The surface that the nanobody covered was mostly helix, bordered by loops, with hydrophobic side chains lying among lysines and small polar residues. It belonged to the 50S ribosomal protein L18e from the Asgard group, and the sequence used may be one domain of that protein. All structures and outcomes described here were computed, by predicting each complex and assessing its interface, and none was measured.

The target sequence: MIKPLKSTNPLKHDLLIKLWSTKRRSWRTVAKKLSKSKKESIRVNLSKINKLTKENDIIVVPGKILGDGNLDHKLTLAAFSFSETTRNKLLQNKIKILTIEELLESNPKGSKIKIIT

The starting nanobody: QVQLVESGGGVVQPGRSLRLSCAASGSDIDIYAQGWYRQAPGKQRELVASIIIPLGVTNYADSVKGRFTISRDNSKNTMYLQMNSLKPEDTAVYYCYAVADRSGRPSPGNLRYYWGQGTQVTVSS

Here is the predicted structure of the unmutated complex.
């Protein structure tokens, strides 16, 4: 049985502080949704993302992206974590993937981000 | 500048309680998080508890969960650590900290960590 790859949970607290400190409504919304308990944490499959997005969208999932489904268009996709199979599928399809912290560093104002939950 | 003043440390027997306080002061400062680290002799400093302000999200080290409670009194600008069921392994210097930036200038890159002087907690028979 293959053990799942652990997310960078020790950094979640620091990320929440950074998101909140932007004072931007978009990033503070991401912080609130990411702060939910483990049992209430957000998990989103690729199929839902595909339905709700268009080419060149900048997408933030404040949680984990799961691998069910596919994306039929190019976009920028940020999440707290990806399953390993999902990460590999997205990289093979040349989809730009980021952590939330990476997107925050490049877009601190949160311009044009779409939050999917 | 944020100034942090700790109090409440001391020597107690195992099973007893202590309450640490950390009063924060400073002008034109937004505080986004506060918490406690501890350092036992010969060990690295470790996180004990933290709280994100104003979200109220708390985080605890596994070794203190269920025994320690972090809280904040916004009217006094003071953070507390209630330490119940103290054990000898809780013996350490406890440091409060705050994460802050200057008000009115939102920037993730301007976050600063501020530290108190430390207060000794000793749990022994």
């Amino acid at each position: 049985m293959i053990k799942p790859l652990k997310s960078t949970n020790p950094l979640k607290h620091d990320l929440l502080i950074k998101l909140w400190s932007t004072k931007r409504r978009s990033w503070r919304t991401v912080a609130k949704k990411l702060s939910k308990s483990k049992k209430e944490s957000i998990r989103v499959n690729l199929s839902k993302i595909n339905k709700l997005t268009k080419e060149n969208d900048i997408i933030v999932v404040p949680g984990k992206i799961l691998g069910d489904g596919n994306l039929d268009h190019k976009l920028t996709l940020a999440a707290f974590s990806f399953s390993e199979t999902t990460r590999n599928k997205l990289l093979q399809n040349k989809i730009k993937i980021l952590t939330i912290e990476e997107l925050l560093e490049s877009n601190p104002k949160g311009s044009k981000i779409k939050i999917i939950t | 500048q944020v100034q942090l003043v700790e109090s409440g440390g001391g020597v107690v027997q195992p099973g007893r309680s202590l309450r640490l306080s950390c009063a924060a002061s400073g002008s034109d400062i937004d505080i986004y998080a506060q918490g406690w680290y501890r350092q036992a002799p010969g060990k690295q400093r470790e996180l004990v508890a933290s709280i994100i302000i104003p979200l109220g999200v708390t985080n605890y080290a596994d070794s203190v969960k269920g025994r320690f409670t972090i809280s904040r009194d916004n009217s006094k600008n003071t953070m507390y650590l209630q330490m119940n069921s103290l054990k000898p392994e809780d013996t350490a210097v406890y440091y409060c900290y705050a994460v802050a930036d200057r008000s009115g200038r939102p920037s993730p890159g301007n976050l600063r960590y501020y530290w108190g002087q430390g207060t000794q907690v000793t749990v022994s028979s």

Residues are numbered sequentially along each chain, without an antibody numbering scheme. At the start, the binder's CDR1 placed Y32 against target W20 and S21 and A33 against target I17, while D30 formed a salt bridge with target K23. In CDR2, S50 hydrogen-bonded to target H13 and N59 rested against it, I52 covered target H13, L16 and I17, and P54 and L55 lay on target W20. In CDR3, V99 met target I17, L111 met target K18 and S21, and P108 met target T22 and the target's own P108.

Every change was made in the binder, and each mutant was built from the best design so far and compared with it.

## Mutant 1: I51V

I51V gave neither a better nor a poorer predicted binder. The isoleucine, in CDR2, only grazed target H13, and the valine did the same. With so little of this side chain involved in the interface, removing one carbon probably cost nothing. The starting design stayed in place.

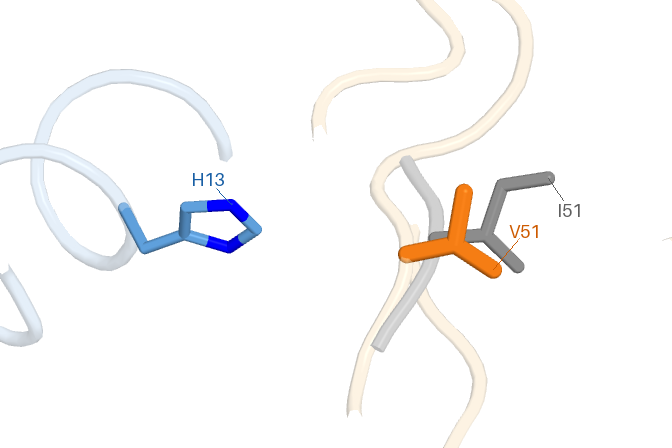
I51V is shown beside target H13, with the old side chain in gray, the new one in orange and the target's residues in blue. In every panel, a dashed line is a polar contact in that particular model; the description keeps to bonds found in a majority of the models.

## Mutant 2: A33V

A33V made a poorer predicted binder. The alanine in CDR1 had sat against target I17, and with valine there the nanobody could not be placed reliably on the target. Valine is also hydrophobic, but it branches close to the backbone, so a plausible reading is that the space beside I17 had room for little more than a methyl group. Alanine was retained.

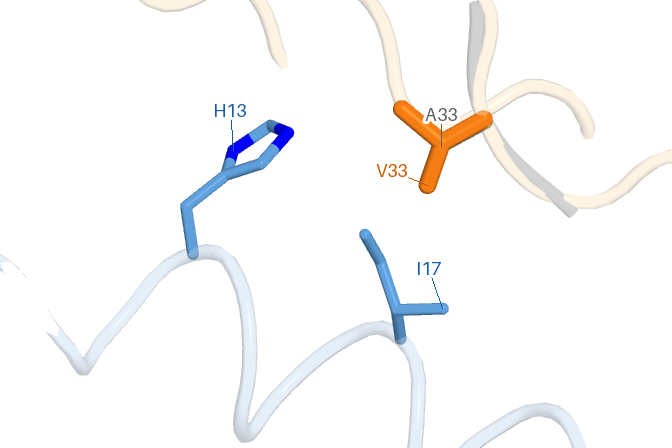
A33V is shown near target H13 and I17, with the mutant overlaid on the earlier design's pose.

## Mutant 3: Y32D

With Y32D, the nanobody was a poorer predicted binder. The tyrosine ring in CDR1 had lain against target W20 and S21, whereas the aspartate mutant had no trustworthy binding position. A short, charged side chain offers little surface to a tryptophan and is costly to take out of water, which may explain the loss. The change was dropped.

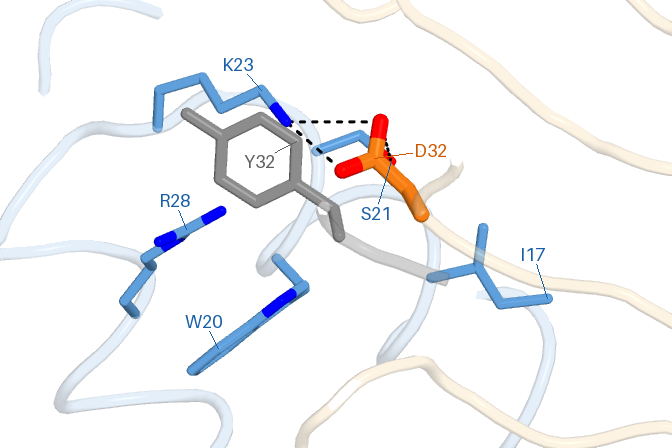
Y32D is shown with target I17, W20, S21, K23 and R28.

## Mutant 4: S103K

S103K produced a better predicted binder. The serine, in CDR3, had only brushed target K23, and the lysine made no lasting contact with the target at all. Elsewhere, binder L55 gained packing against target L16. The effect may therefore have been indirect, since the contacts at position 103 did not explain it. This mutant became the best design so far.

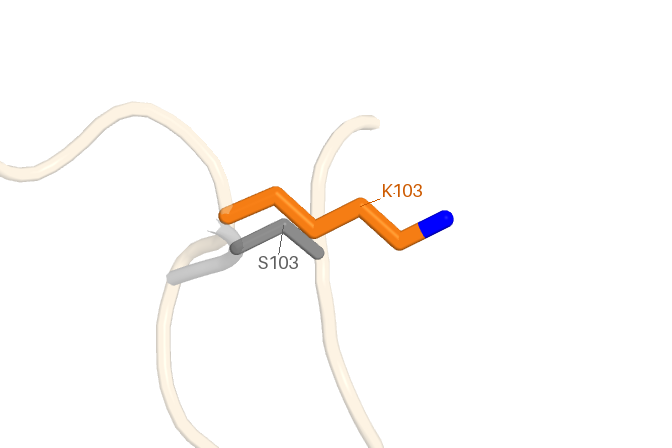
S103K is shown with the old binder overlaid on the new pose and no target residue near enough to be drawn.

## Mutant 5: P54A

The P54A mutant was a better predicted binder. Proline and alanine both rested on target W20, so this CDR2 position kept its partner. Alanine is smaller and frees the backbone from the proline ring, which might have let the loop settle more comfortably, although the contacts alone did not show why it helped. P54A was carried forward alongside S103K.

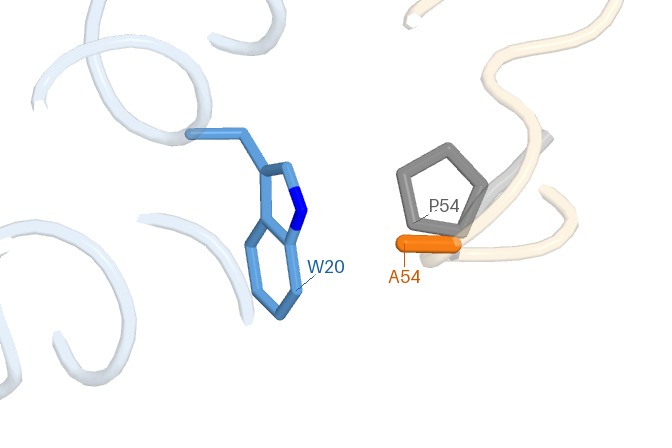
P54A is shown next to target W20.

## Mutant 6: Y97Q

Y97Q left predicted binding about where it was. Neither the tyrosine nor the glutamine at this CDR3 position held a steady contact with the target. The nanobody did shift, bringing binder V57 against target T8 and forming a hydrogen bond between the backbones of binder T58 and that same threonine. These new contacts brought no net advantage, and the change was not kept.

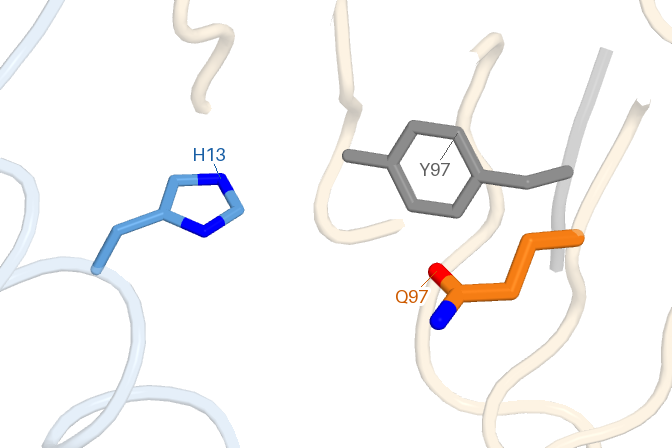
Y97Q is shown with target H13.

## Mutant 7: L55V

L55V made a far poorer predicted binder. In the best design so far, this CDR2 leucine reached target L16, W20, A31 and K32, a patch offering mostly nonpolar surface, including the hydrocarbon part of the lysine. Valine kept W20 and touched target S35, but lost L16, A31 and K32. Being hydrophobic was apparently not enough here, and the side chain probably needed leucine's reach and shape. Leucine stayed.

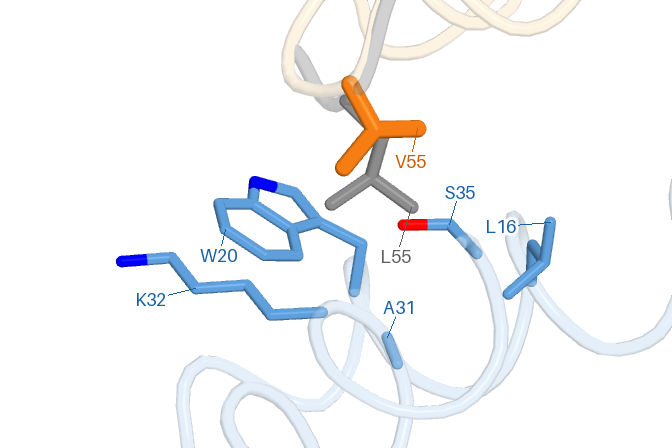
L55V is shown among target L16, W20, A31, K32 and S35.

## Mutant 8: I52R

A far poorer predicted binder came from I52R. The isoleucine in CDR2 had packed against target H13, L16 and I17, and with arginine the prediction no longer settled on a credible complex. A long, positively charged side chain was probably a bad match for this closely packed, largely hydrophobic stretch of helix. The change was discarded.

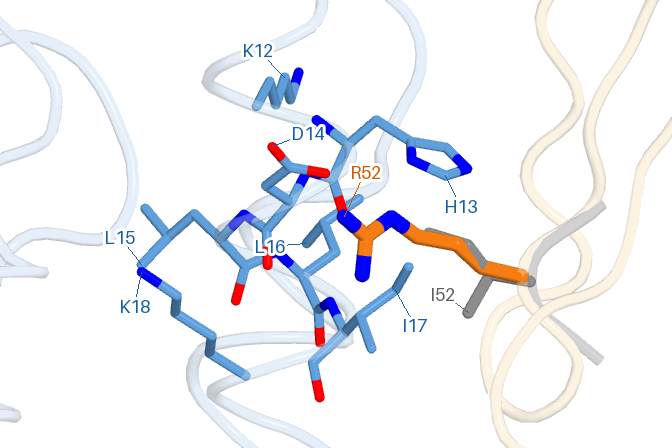
I52R is shown along the target from K12 to K18, with the mutant overlaid on the earlier design's pose.

## Mutant 9: L55K

L55K yielded a far poorer predicted binder. Where leucine had fitted among target L16, W20, A31 and K32, lysine left the nanobody's placement uncertain. Lysine has ample length, but it would bring a positive charge into a nonpolar patch beside target K32. Taken with the valine mutant, this suggested that the site needed both reach and hydrophobic character. Leucine again stayed.

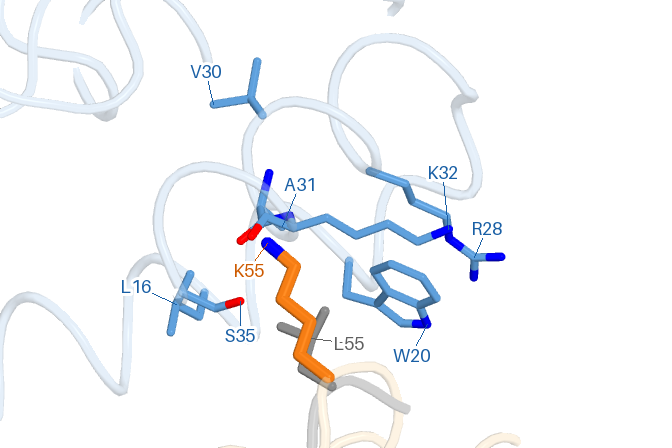
L55K is shown near target L16, W20, A31 and K32, with the mutant overlaid on the earlier design's pose.

## Mutant 10: S107P

The S107P mutant was a comparable predicted binder. The serine in CDR3 had made only glancing contact with target S21 and T22, while the proline packed against target T22, P108 and K109. However, the nanobody moved, and binder D101 lost its salt bridge with target K23. The added packing and the lost charge pair may have roughly cancelled. The change was not adopted.

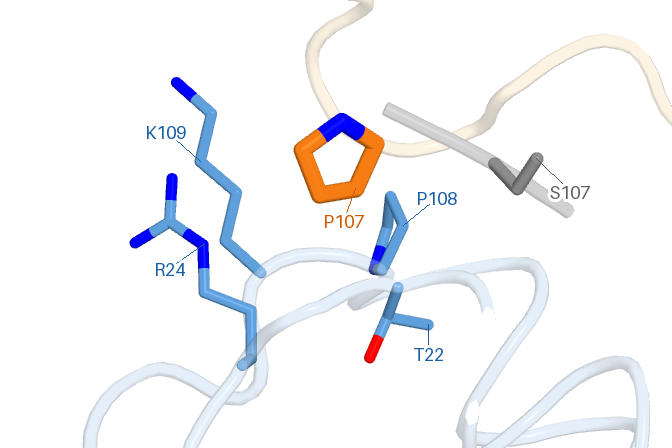
S107P is shown with target T22, R24, P108 and K109, with the old binder overlaid on the new pose.

## Mutant 11: K103D

K103D made no real difference to predicted binding. In the best design so far, this CDR3 lysine just skimmed target K23, and the aspartate had no persistent contact, though the nanobody's position shifted. Since the charge could be reversed with so little effect, the earlier gain from S103K was unlikely to have depended on a positive charge. Lysine remained.

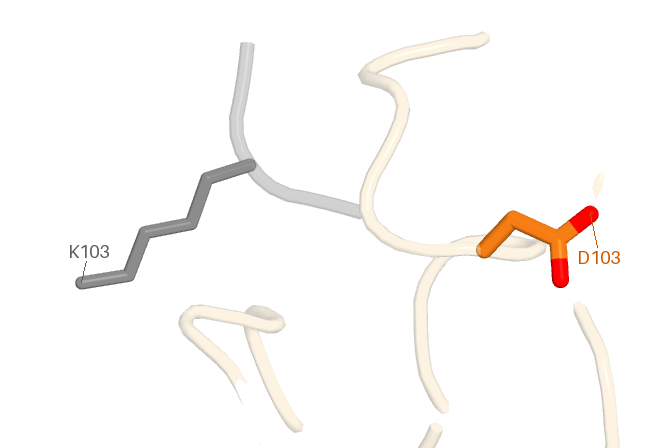
K103D is shown with the old binder overlaid on the new pose and no target residue close enough to appear.

## Mutant 12: Y113E

With Y113E, the nanobody was about as good a predicted binder as before. The tyrosine in CDR3 had leaned on target P4, and the glutamate leaned on neighboring L5 instead. Both partners lie in a loop near the target's N terminus. Tolerance of such different side chains suggested a forgiving edge of the interface. Tyrosine was kept.

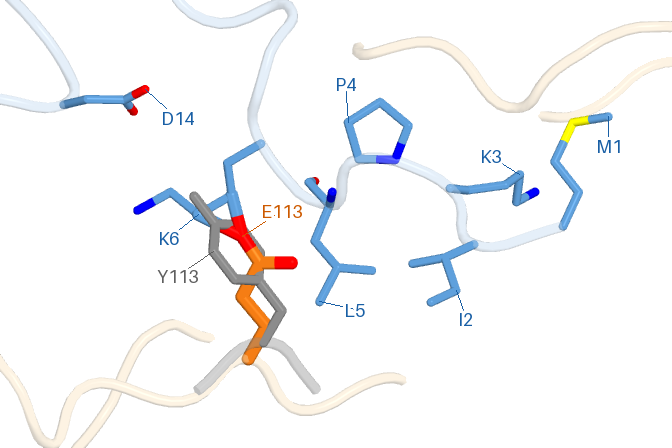
Y113E is shown beside the target's N-terminal residues, including P4 and L5.

## Mutant 13: Y32D/L55I/S107Y/Y113W

Y32D/L55I/S107Y/Y113W was a far poorer predicted binder. Beforehand, binder Y32 had covered target W20 and S21, and L55 had filled the patch around target L16, W20, A31 and K32. Binder S107 had lightly touched target S21 and T22, and Y113 had rested on target P4. Afterward, no dependable arrangement of the complex emerged.

Y32D had already been harmful alone, and isoleucine branches near the backbone like the valine that fared badly at position 55. Both were reasonable suspects, but the loss could not be assigned to any one change. None was carried forward.

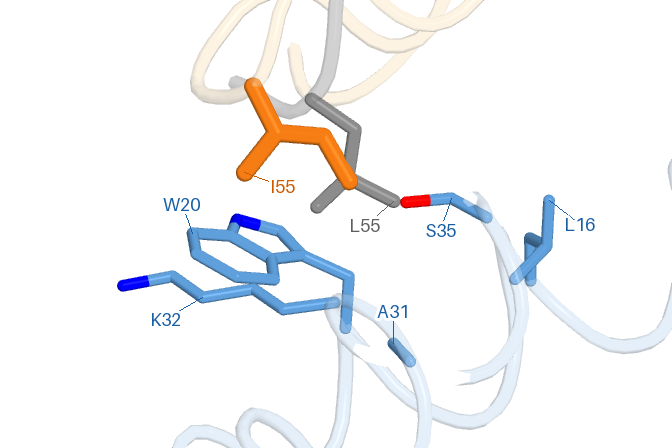
L55I, one of this mutant's changes, is shown with target L16, W20, A31, K32 and S35.

## Mutant 14: L111M

L111M gave a poorer predicted binder. In the best design so far, this CDR3 leucine lay against target S21. Methionine kept that contact and added target I17, while the nanobody shifted. The contacts did not account for the decline, though the more flexible side chain or the altered position may have played a part. Leucine was retained.

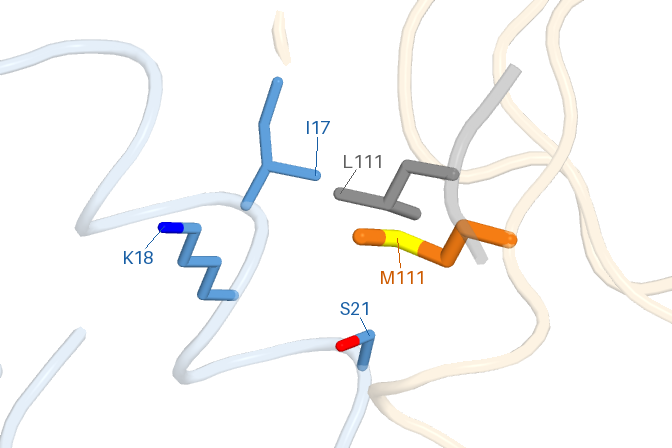
L111M is shown near target I17, K18 and S21.

## Mutant 15: Y32F/Y97D/S107D/L111F

The combination Y32F/Y97D/S107D/L111F made a far poorer predicted binder. Binder F32 preserved the tyrosine's packing on target W20 and S21 and added K23, and F111 met target S21 as leucine had. Position 97 still had no stable contact, and D107 lost the serine's faint contact with target S21 and T22. As the nanobody shifted, its V57 reached target T8, its T58 hydrogen-bonded to the backbone of target K6, and its P108 packed on target T22.

These contacts offered no clear reason for so large a loss, and no single change could be blamed. The whole set was left behind.

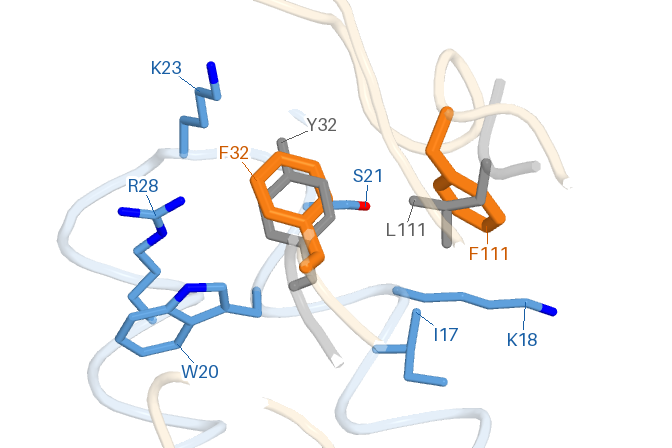
Y32F and L111F are shown with target I17, K18, W20, S21, K23 and R28.

## Mutant 16: I52Q

I52Q resulted in a poorer predicted binder. Glutamine kept the isoleucine's contacts with target L16 and I17 but lost H13. Its neutral amide was less damaging than arginine had been, yet both results were consistent with this CDR2 position preferring a compact, nonpolar side chain. The change was not kept.

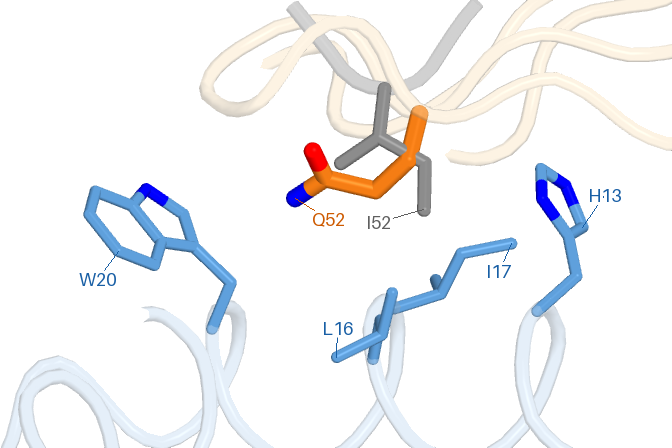
I52Q is shown against target H13, L16, I17 and W20.

## Mutant 17: I52V/V57Y/P106S/S107G

I52V/V57Y/P106S/S107G was a better predicted binder. In CDR2, V52 maintained the isoleucine's packing on target H13, L16 and I17. Binder V57 had met only target L16, whereas the larger tyrosine spread across K12, H13, L16 and S35. In CDR3, P106 had lacked a steady partner, but S106 lay against target T22 and K23. Binder G107 replaced the serine's slight contact with a backbone-to-backbone hydrogen bond to target S21. Binder L55 also gained target S35, and L111 gained target I17.

The tyrosine may have helped by covering more surface, and a more flexible CDR3 may have approached the target more closely. Because the changes came together, none could take the credit alone. All were kept.

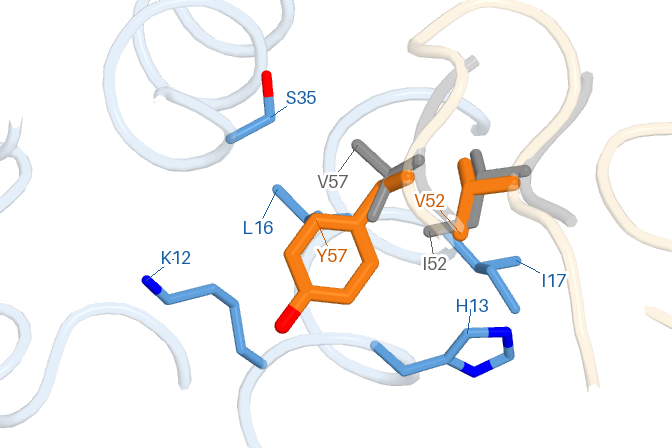
V57Y and I52V are shown with target K12, H13, L16, I17 and S35.

## The resulting design and its target

The best design overall carried I52V/P54A/V57Y/S103K/P106S/S107G. It was a far better predicted binder than the starting nanobody, and its interface was modelled with confidence.

Its sequence: QVQLVESGGGVVQPGRSLRLSCAASGSDIDIYAQGWYRQAPGKQRELVASIVIALGYTNYADSVKGRFTISRDNSKNTMYLQMNSLKPEDTAVYYCYAVADRKGRSGPGNLRYYWGQGTQVTVSS

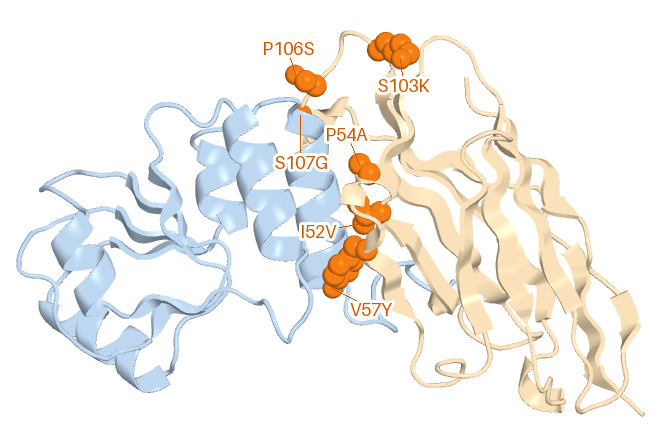
The whole final complex is shown with the target in pale blue, the binder in pale orange and the side chains that differ from the start as orange spheres.

The predictions favored close, largely hydrophobic packing on the target helix bearing H13, L16, I17 and W20. On the binder, that meant a compact nonpolar residue at 52 and a leucine at 55 reaching toward target A31 and K32. It also meant the ring of Y32 against target W20, and small alanines at 33 and 54. Leucine was preferred to methionine at 111, and tyrosine at 57 extended the coverage, though it was tested only alongside other changes.

Polar contacts accompanied this core in the final model. Binder D30 and D101 paired with target K23, S50 hydrogen-bonded to target H13, and the backbones of R105 and G107 bonded to target K23 and S21, respectively. In the framework, Y37 and R45 met target P4 and I2. Binder positions 51, 97, 103 and 113 appeared more tolerant of substitution.

The predictions argued against the charged side chains tried at binder positions 32, 52 and 55, a polar one at 52, a shorter one at 55 and added bulk at 33. Extra contacts gained as the nanobody shifted were no sure sign of progress. What the predictions favored was keeping the hydrophobic core well fitted while extending the interface around it.